Scientist: The target is the molecular chaperone DnaK from an Oceanospirillaceae bacterium, possibly just one domain: MSLSEKDLLAMPADDYMNDVQISFFKQRLLDKQRVLQERLNGHQKVMVGERAPDAADMASGEESRSLAMSFVSRDTAELKRVSLALAAITEDEYGYCQETGVEIGIPRLLAVPESLYSVEAMSVIEAQRQHLRGVA

The starting design is a 69-residue minibinder: SSEADKTFKKIVKSVLIPIAKAAIKRAKARGKDPSEFEKQLNKLRDAWESEGTDFTDDDFDEAYAVLAQ

Backbone model:
Amino acid sequence: MSLSEKDLLAMPADDYMNDVQISFFKQRLLDKQRVLQERLNGHQKVMVGERAPDAADMASGEESRSLAMSFVSRDTAELKRVSLALAAITEDEYGYCQETGVEIGIPRLLAVPESLYSVEAMSVIEAQRQHLRGVA
Amino acid sequence: SSEADKTFKKIVKSVLIPIAKAAIKRAKARGKDPSEFEKQLNKLRDAWESEGTDFTDDDFDEAYAVLAQ
């Protein structure tokens, strides 16, 4: 039995994070983990490779490797969030904001299945992080 | 820790160790101190901490160990 995104959006509110929805998002997270691993392997080949990705600029291969390292940083951070979301499924916590306990919501999870915070909580967290980093 | 966390650490380690080895090889070929790669590792660790993820030195221990050679 396959379930579409439209089917998820049409489910009653009382069905939030039932077994069907959890299985859907678990599969999405596992697929994302695989894609991120493939992307990281690609960036690694650039970092390890003997020639620059742009052969016309062999002397500037350090710039290409610096760009690839920034992609490694971004993709490992995203992979960590996927790992945390998969752990949340195991702990029966997935789909609820880890800060406030409110429902994250199906639409947000369809767009970003590794979300661990509601949009509202994320805004507060970002403001707090900027305050600690910017003022300290 | 969870199976998801073990999988995460395996993937990141399999990516970072070959990168560290290549960075050391390049630094030696250029007659430069490999501390430039250590700075990149520190930036990566700092970026992970700013994303609110827990990070331990064990996640990077093998990459840092390459720098000790």

How does it sit?

Colleague: Its first helix lies along a helical surface of the target. Binder Phe8, Ile11, Val15 and Ile19 pack along a strip including target Leu79, Leu40 and Met47. Toward either end, binder Asp5 and Arg30 form salt bridges with target Lys80 and Glu62. From the second helix, Leu44 and Trp48 touch target Ser73 and Thr76. All structures and binding outcomes here are computed predictions, not measurements.

Scientist: In the model, does changing binder Ile11 to Trp tighten or loosen the complex?

Colleague: It loosens it greatly. Ile11 packs against target Gln33, Gln37 and Leu79, whereas the mutant has no reliable pose. The large indole ring probably doesn't fit there.

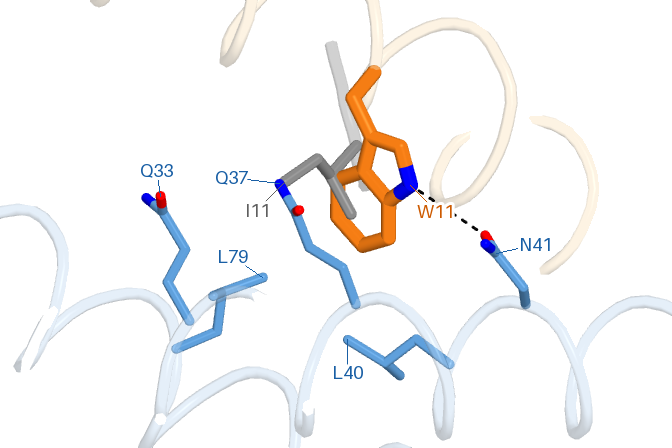
Ile11 to Trp near target Gln33, Gln37 and Leu79, with the old side chain gray, the new one orange and target residues blue. Throughout, dashed lines are the polar contacts of just the one model drawn; the discussion ignores those that don't recur across predictions.

Scientist: Is Tyr64 to Phe, in the binder's third helix, predicted to outperform the starting design?

Colleague: Yes. Tyr64 has no steady contact, but Phe packs against target Met69, Val72, Ser73 and Thr76. Binder Leu44 and Trp48 give up Ser73 and Thr76, while binder Asp57 gains a salt bridge to Lys80. Without a hydroxyl to satisfy, the ring may bury more easily. This becomes the best design so far.

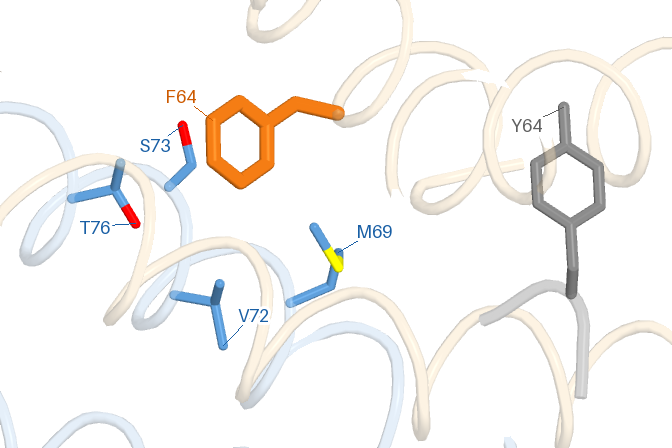
Tyr64 to Phe near target Met69, Val72, Ser73 and Thr76, with the old binder laid onto the new pose.

Scientist: Can Arg26 to Trp, in the binder's first helix, be regarded as beneficial?

Colleague: No, it is predicted to be very detrimental. Arg26 hydrogen-bonds to the backbone of target Met47 and packs against Arg65, despite their like charges. Trp packs against Glu62 and Arg65 but loses that bond. The pose shifts, and backbone hydrogen bonds to target Gln44 disappear too.

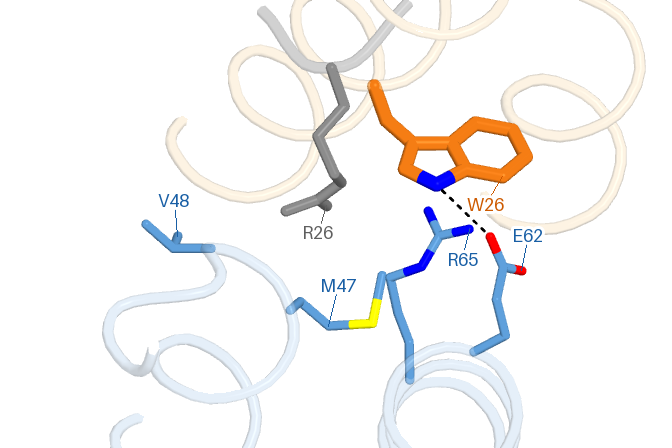
Arg26 to Trp near target Met47, Val48, Glu62 and Arg65.

Scientist: What does Lys10 to Gln, in the same helix, do to the modelled complex?

Colleague: It tightens it. Neither residue touches the target steadily. Elsewhere, binder Ala68 picks up target Met69 and Phe64 loses Val72, which doesn't clearly explain the gain. The best design so far now carries Gln10 and Phe64.

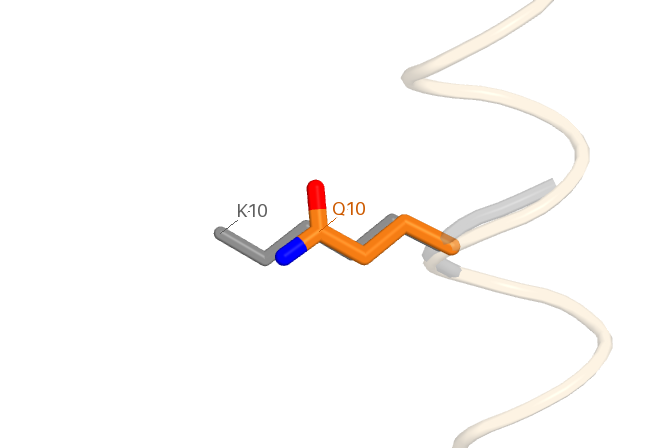
Lys10 to Gln, with no target residue close enough to draw.

Scientist: On that background, does binder Ile11 to Trp beat the best design so far?

Colleague: No, it is predicted to fall far short. Again, the packing against target Gln33, Gln37 and Leu79 gives way to an uncertain pose, suggesting the same lack of room.

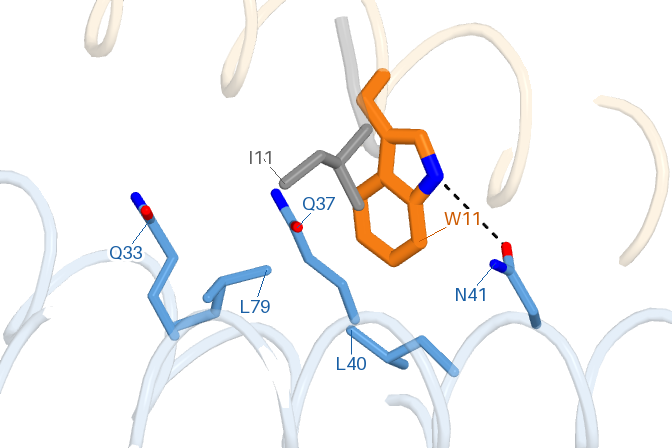
Ile11 to Trp near target Gln33, Gln37, Leu40, Asn41 and Leu79.

Scientist: Does Leu16 to Val, in the binder's first helix, help?

Colleague: No, it badly hurts predicted binding. Leu16 only grazes target Met69 and Val72. Val packs against Leu40 and Thr76 instead, but the pose shifts: binder Val12 and Phe64 lose Thr76, and Leu67 loses Met69. Leucine may hold its neighbours in position, and it suits helices better than valine does.

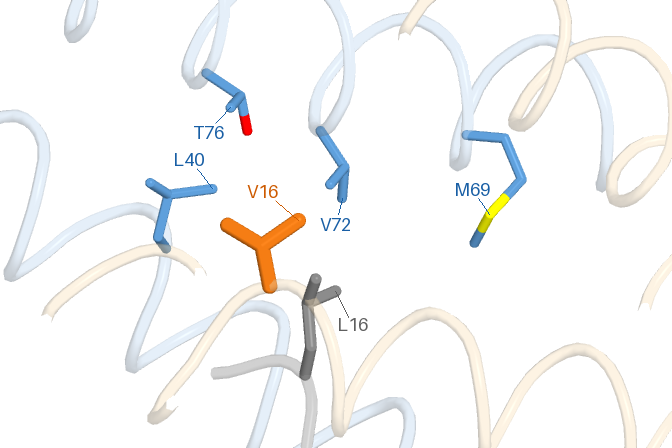
Leu16 to Val near target Leu40, Met69, Val72 and Thr76.

Scientist: Does binder Ile19 to Met tighten or loosen the modelled complex?

Colleague: It loosens it considerably. Met keeps isoleucine's contacts with target Gln44, Met47 and Met69 and adds Val72. However, binder Leu67 loses Met69, and Arg30 comes near the like-charged target Arg65. A longer, more flexible chain may disturb the surrounding fit.

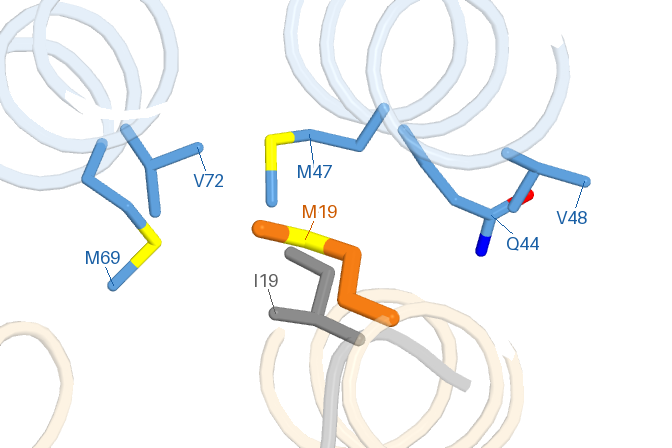
Ile19 to Met near target Gln44, Met47, Val48, Met69 and Val72.

Scientist: Would binder Arg26 to Glu outperform the best design so far?

Colleague: No, it is predicted to do far worse. Glu replaces the like-charge pairing with a salt bridge to target Arg65, but it cannot donate a hydrogen bond to the Met47 backbone. That bond, along with arginine's packing, seems to be worth more.

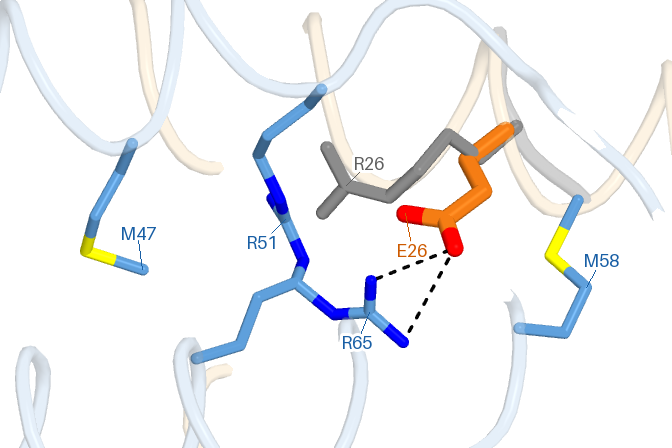
Arg26 to Glu near target Met47, Arg51, Met58 and Arg65.

Scientist: Is binder Ile11 to Ala beneficial?

Colleague: No, it is strongly detrimental in the model. Ala loses target Gln33 and only brushes Gln37 and Leu79. Taken with the Trp mutants, this suggests a space that needs filling by something of moderate size.

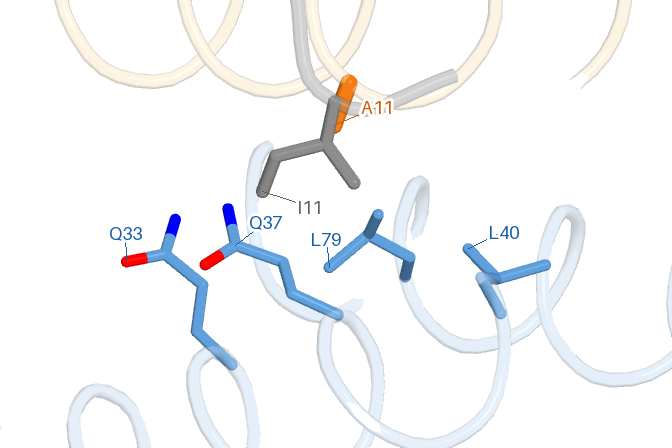
Ile11 to Ala near target Gln33, Gln37, Leu40 and Leu79.

Scientist: Next door, does binder Val12 to Ile tighten or loosen things?

Colleague: Neither; predicted binding is about the same. Ile keeps valine's contact with target Thr76 and adds Leu79, while binder Arg30 approaches target Arg65. The extra carbon seems tolerated without paying off, so Val stays.

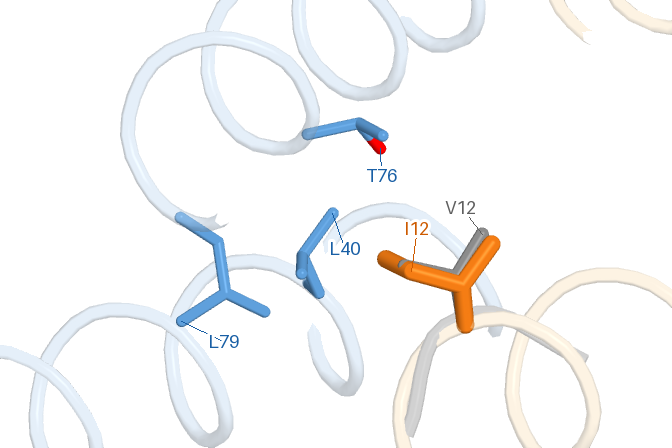
Val12 to Ile near target Leu40, Thr76 and Leu79.

Scientist: Does binder Arg26 to Tyr outperform the best design so far?

Colleague: No, the prediction is much poorer. Tyr still packs against target Arg65 but misses the Met47 backbone. The pose shifts, with binder Phe8 losing Thr76 and Phe64 losing Met69. Trp, Glu and Tyr all forfeit the same hydrogen bond, so it probably acts as an anchor.

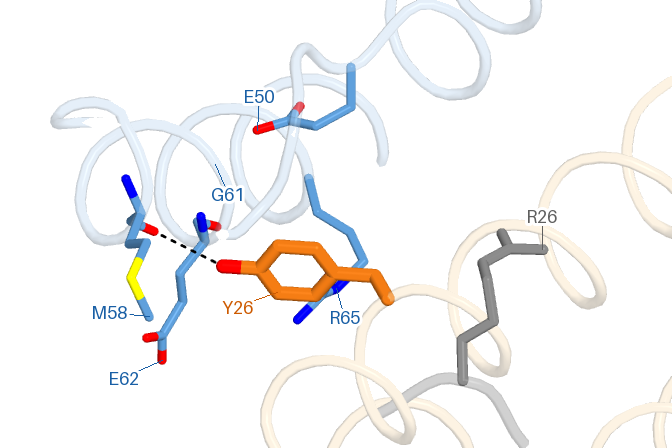
Arg26 to Tyr near target Met58, Glu62 and Arg65, with the old binder laid onto the new pose.

Scientist: Is there any benefit in changing binder Phe64 to Tyr, the starting residue?

Colleague: No, it is predicted to be detrimental. Phe packs against target Met69, Ser73 and Thr76, while Tyr keeps only Met69. Again, the hydroxyl appears to stop the ring settling in.

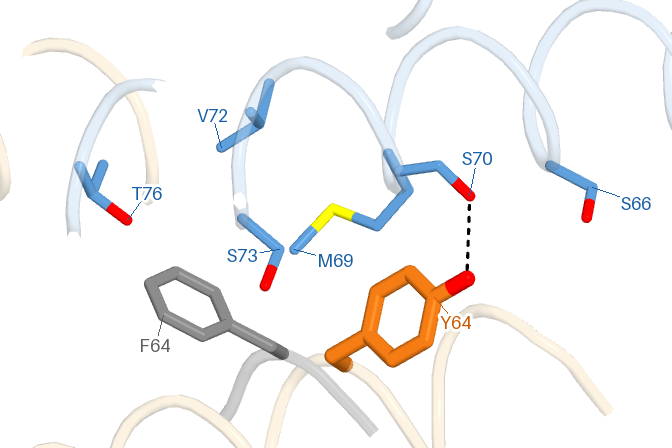
Phe64 to Tyr near target Met69, Val72, Ser73 and Thr76.

Scientist: And how does binder Phe64 to Trp affect the modelled complex?

Colleague: It loosens it. Trp keeps no steady contact with the target. Being aromatic is apparently not enough, and this patch seems to prefer a smaller, wholly nonpolar ring.

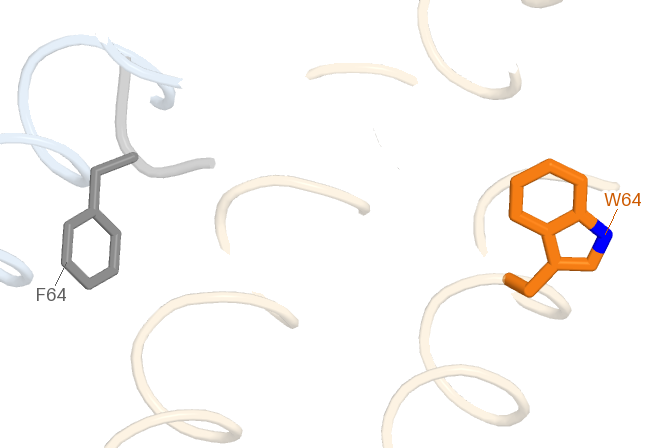
Phe64 to Trp, with the old binder laid onto the new pose and no target residue close enough to draw.

Scientist: Does Ser14 to Ala, in the binder's first helix, beat the best design so far?

Colleague: No, it underperforms in the prediction. Both residues make a backbone hydrogen bond with target Gln44, so the contacts don't explain the drop.

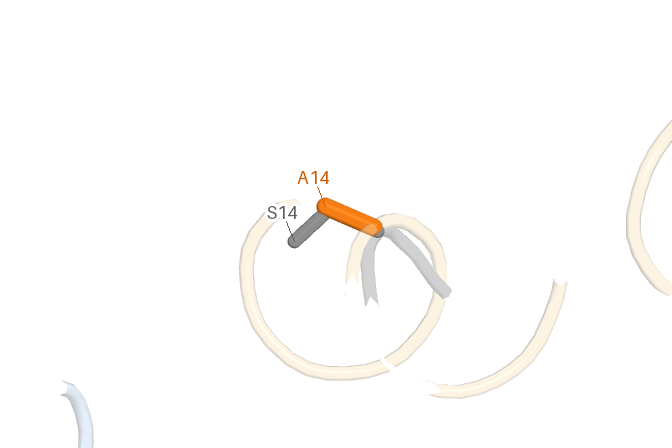
Ser14 to Ala, with no target residue close enough to draw.

Scientist: Can Ala4 to Gln, near the start of that helix, be regarded as beneficial?

Colleague: No, it is predicted to be very harmful. Gln keeps the backbone hydrogen bond with target Ser83 but packs against Leu86 and Ala87 instead of Ser83. Binder Phe60 gains Thr76, and Ala68 loses Met69. A small residue may let this end of the helix lie more snugly.

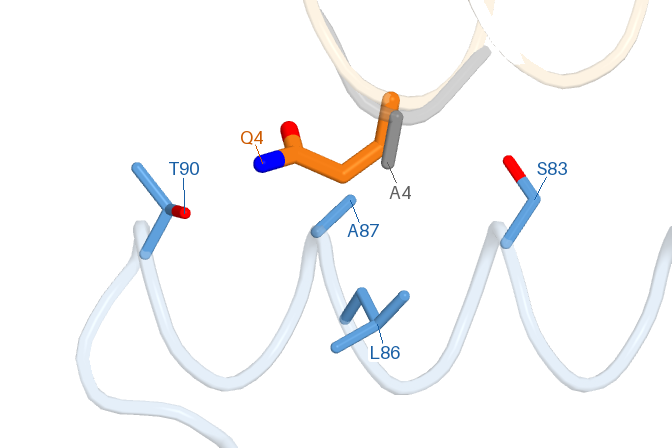
Ala4 to Gln near target Ser83, Leu86, Ala87 and Thr90.

Scientist: Does binder Ile19 to Trp tighten or loosen the complex?

Colleague: It loosens it greatly in the model. Ile19 nestles against target Gln44, Met47 and Met69, but with Trp no dependable pose emerges. As with Met, the site seems to resist a longer side chain.

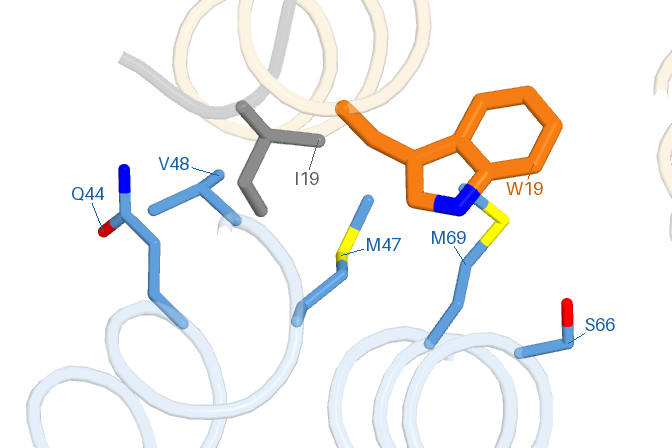
Ile19 to Trp near target Gln44, Met47, Val48, Ser66 and Met69.

Scientist: Which design is best overall?

Colleague: The one carrying Tyr64 to Phe and Lys10 to Gln. It is predicted to bind far better than the start, with a confidently modelled interface. Its sequence is: SSEADKTFKQIVKSVLIPIAKAAIKRAKARGKDPSEFEKQLNKLRDAWESEGTDFTDDDFDEAFAVLAQ

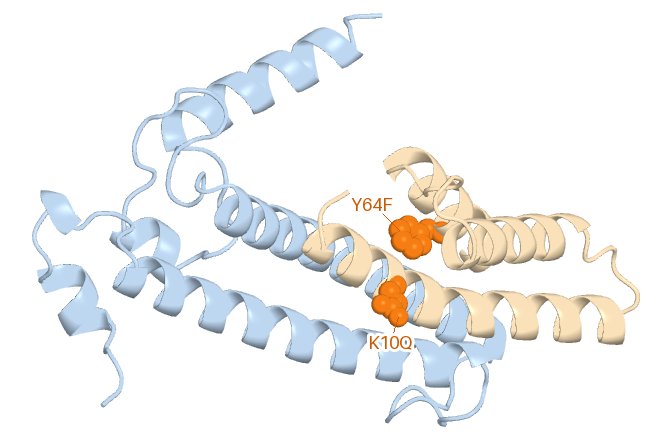
The whole final complex, target pale blue and binder pale orange, with the side chains that differ from the start as orange spheres.

Scientist: So what does this target want from a binder?

Colleague: The predictions favor a closely fitted hydrophobic face on the first helix: Phe8 against target Thr76 through Ser83, Ile11 against Gln33, Gln37 and Leu79, Val15 against Leu40, and Ile19 against Gln44, Met47 and Met69. They favor small Ala at binder position 4, Val or Ile at 12 and Leu at 16. Gln10 and Ser14 are preferred for reasons that remain unclear.

On the third helix, they favor Phe64 against target Met69, Ser73 and Thr76. Binder Arg26 supplies a long hydrogen-bond donor for the Met47 backbone. Binder Asp5 and Asp57 pair with target Lys80, and Arg30 with Glu62, though no substitution tests those salt bridges.

They disfavor Trp at binder positions 11, 19, 26 and 64, shrinking Ile11, lengthening Ala4 or Ile19, and putting a hydroxyl on Phe64. An extra contact or salt bridge is no assurance of better predicted binding, especially when it costs an existing one.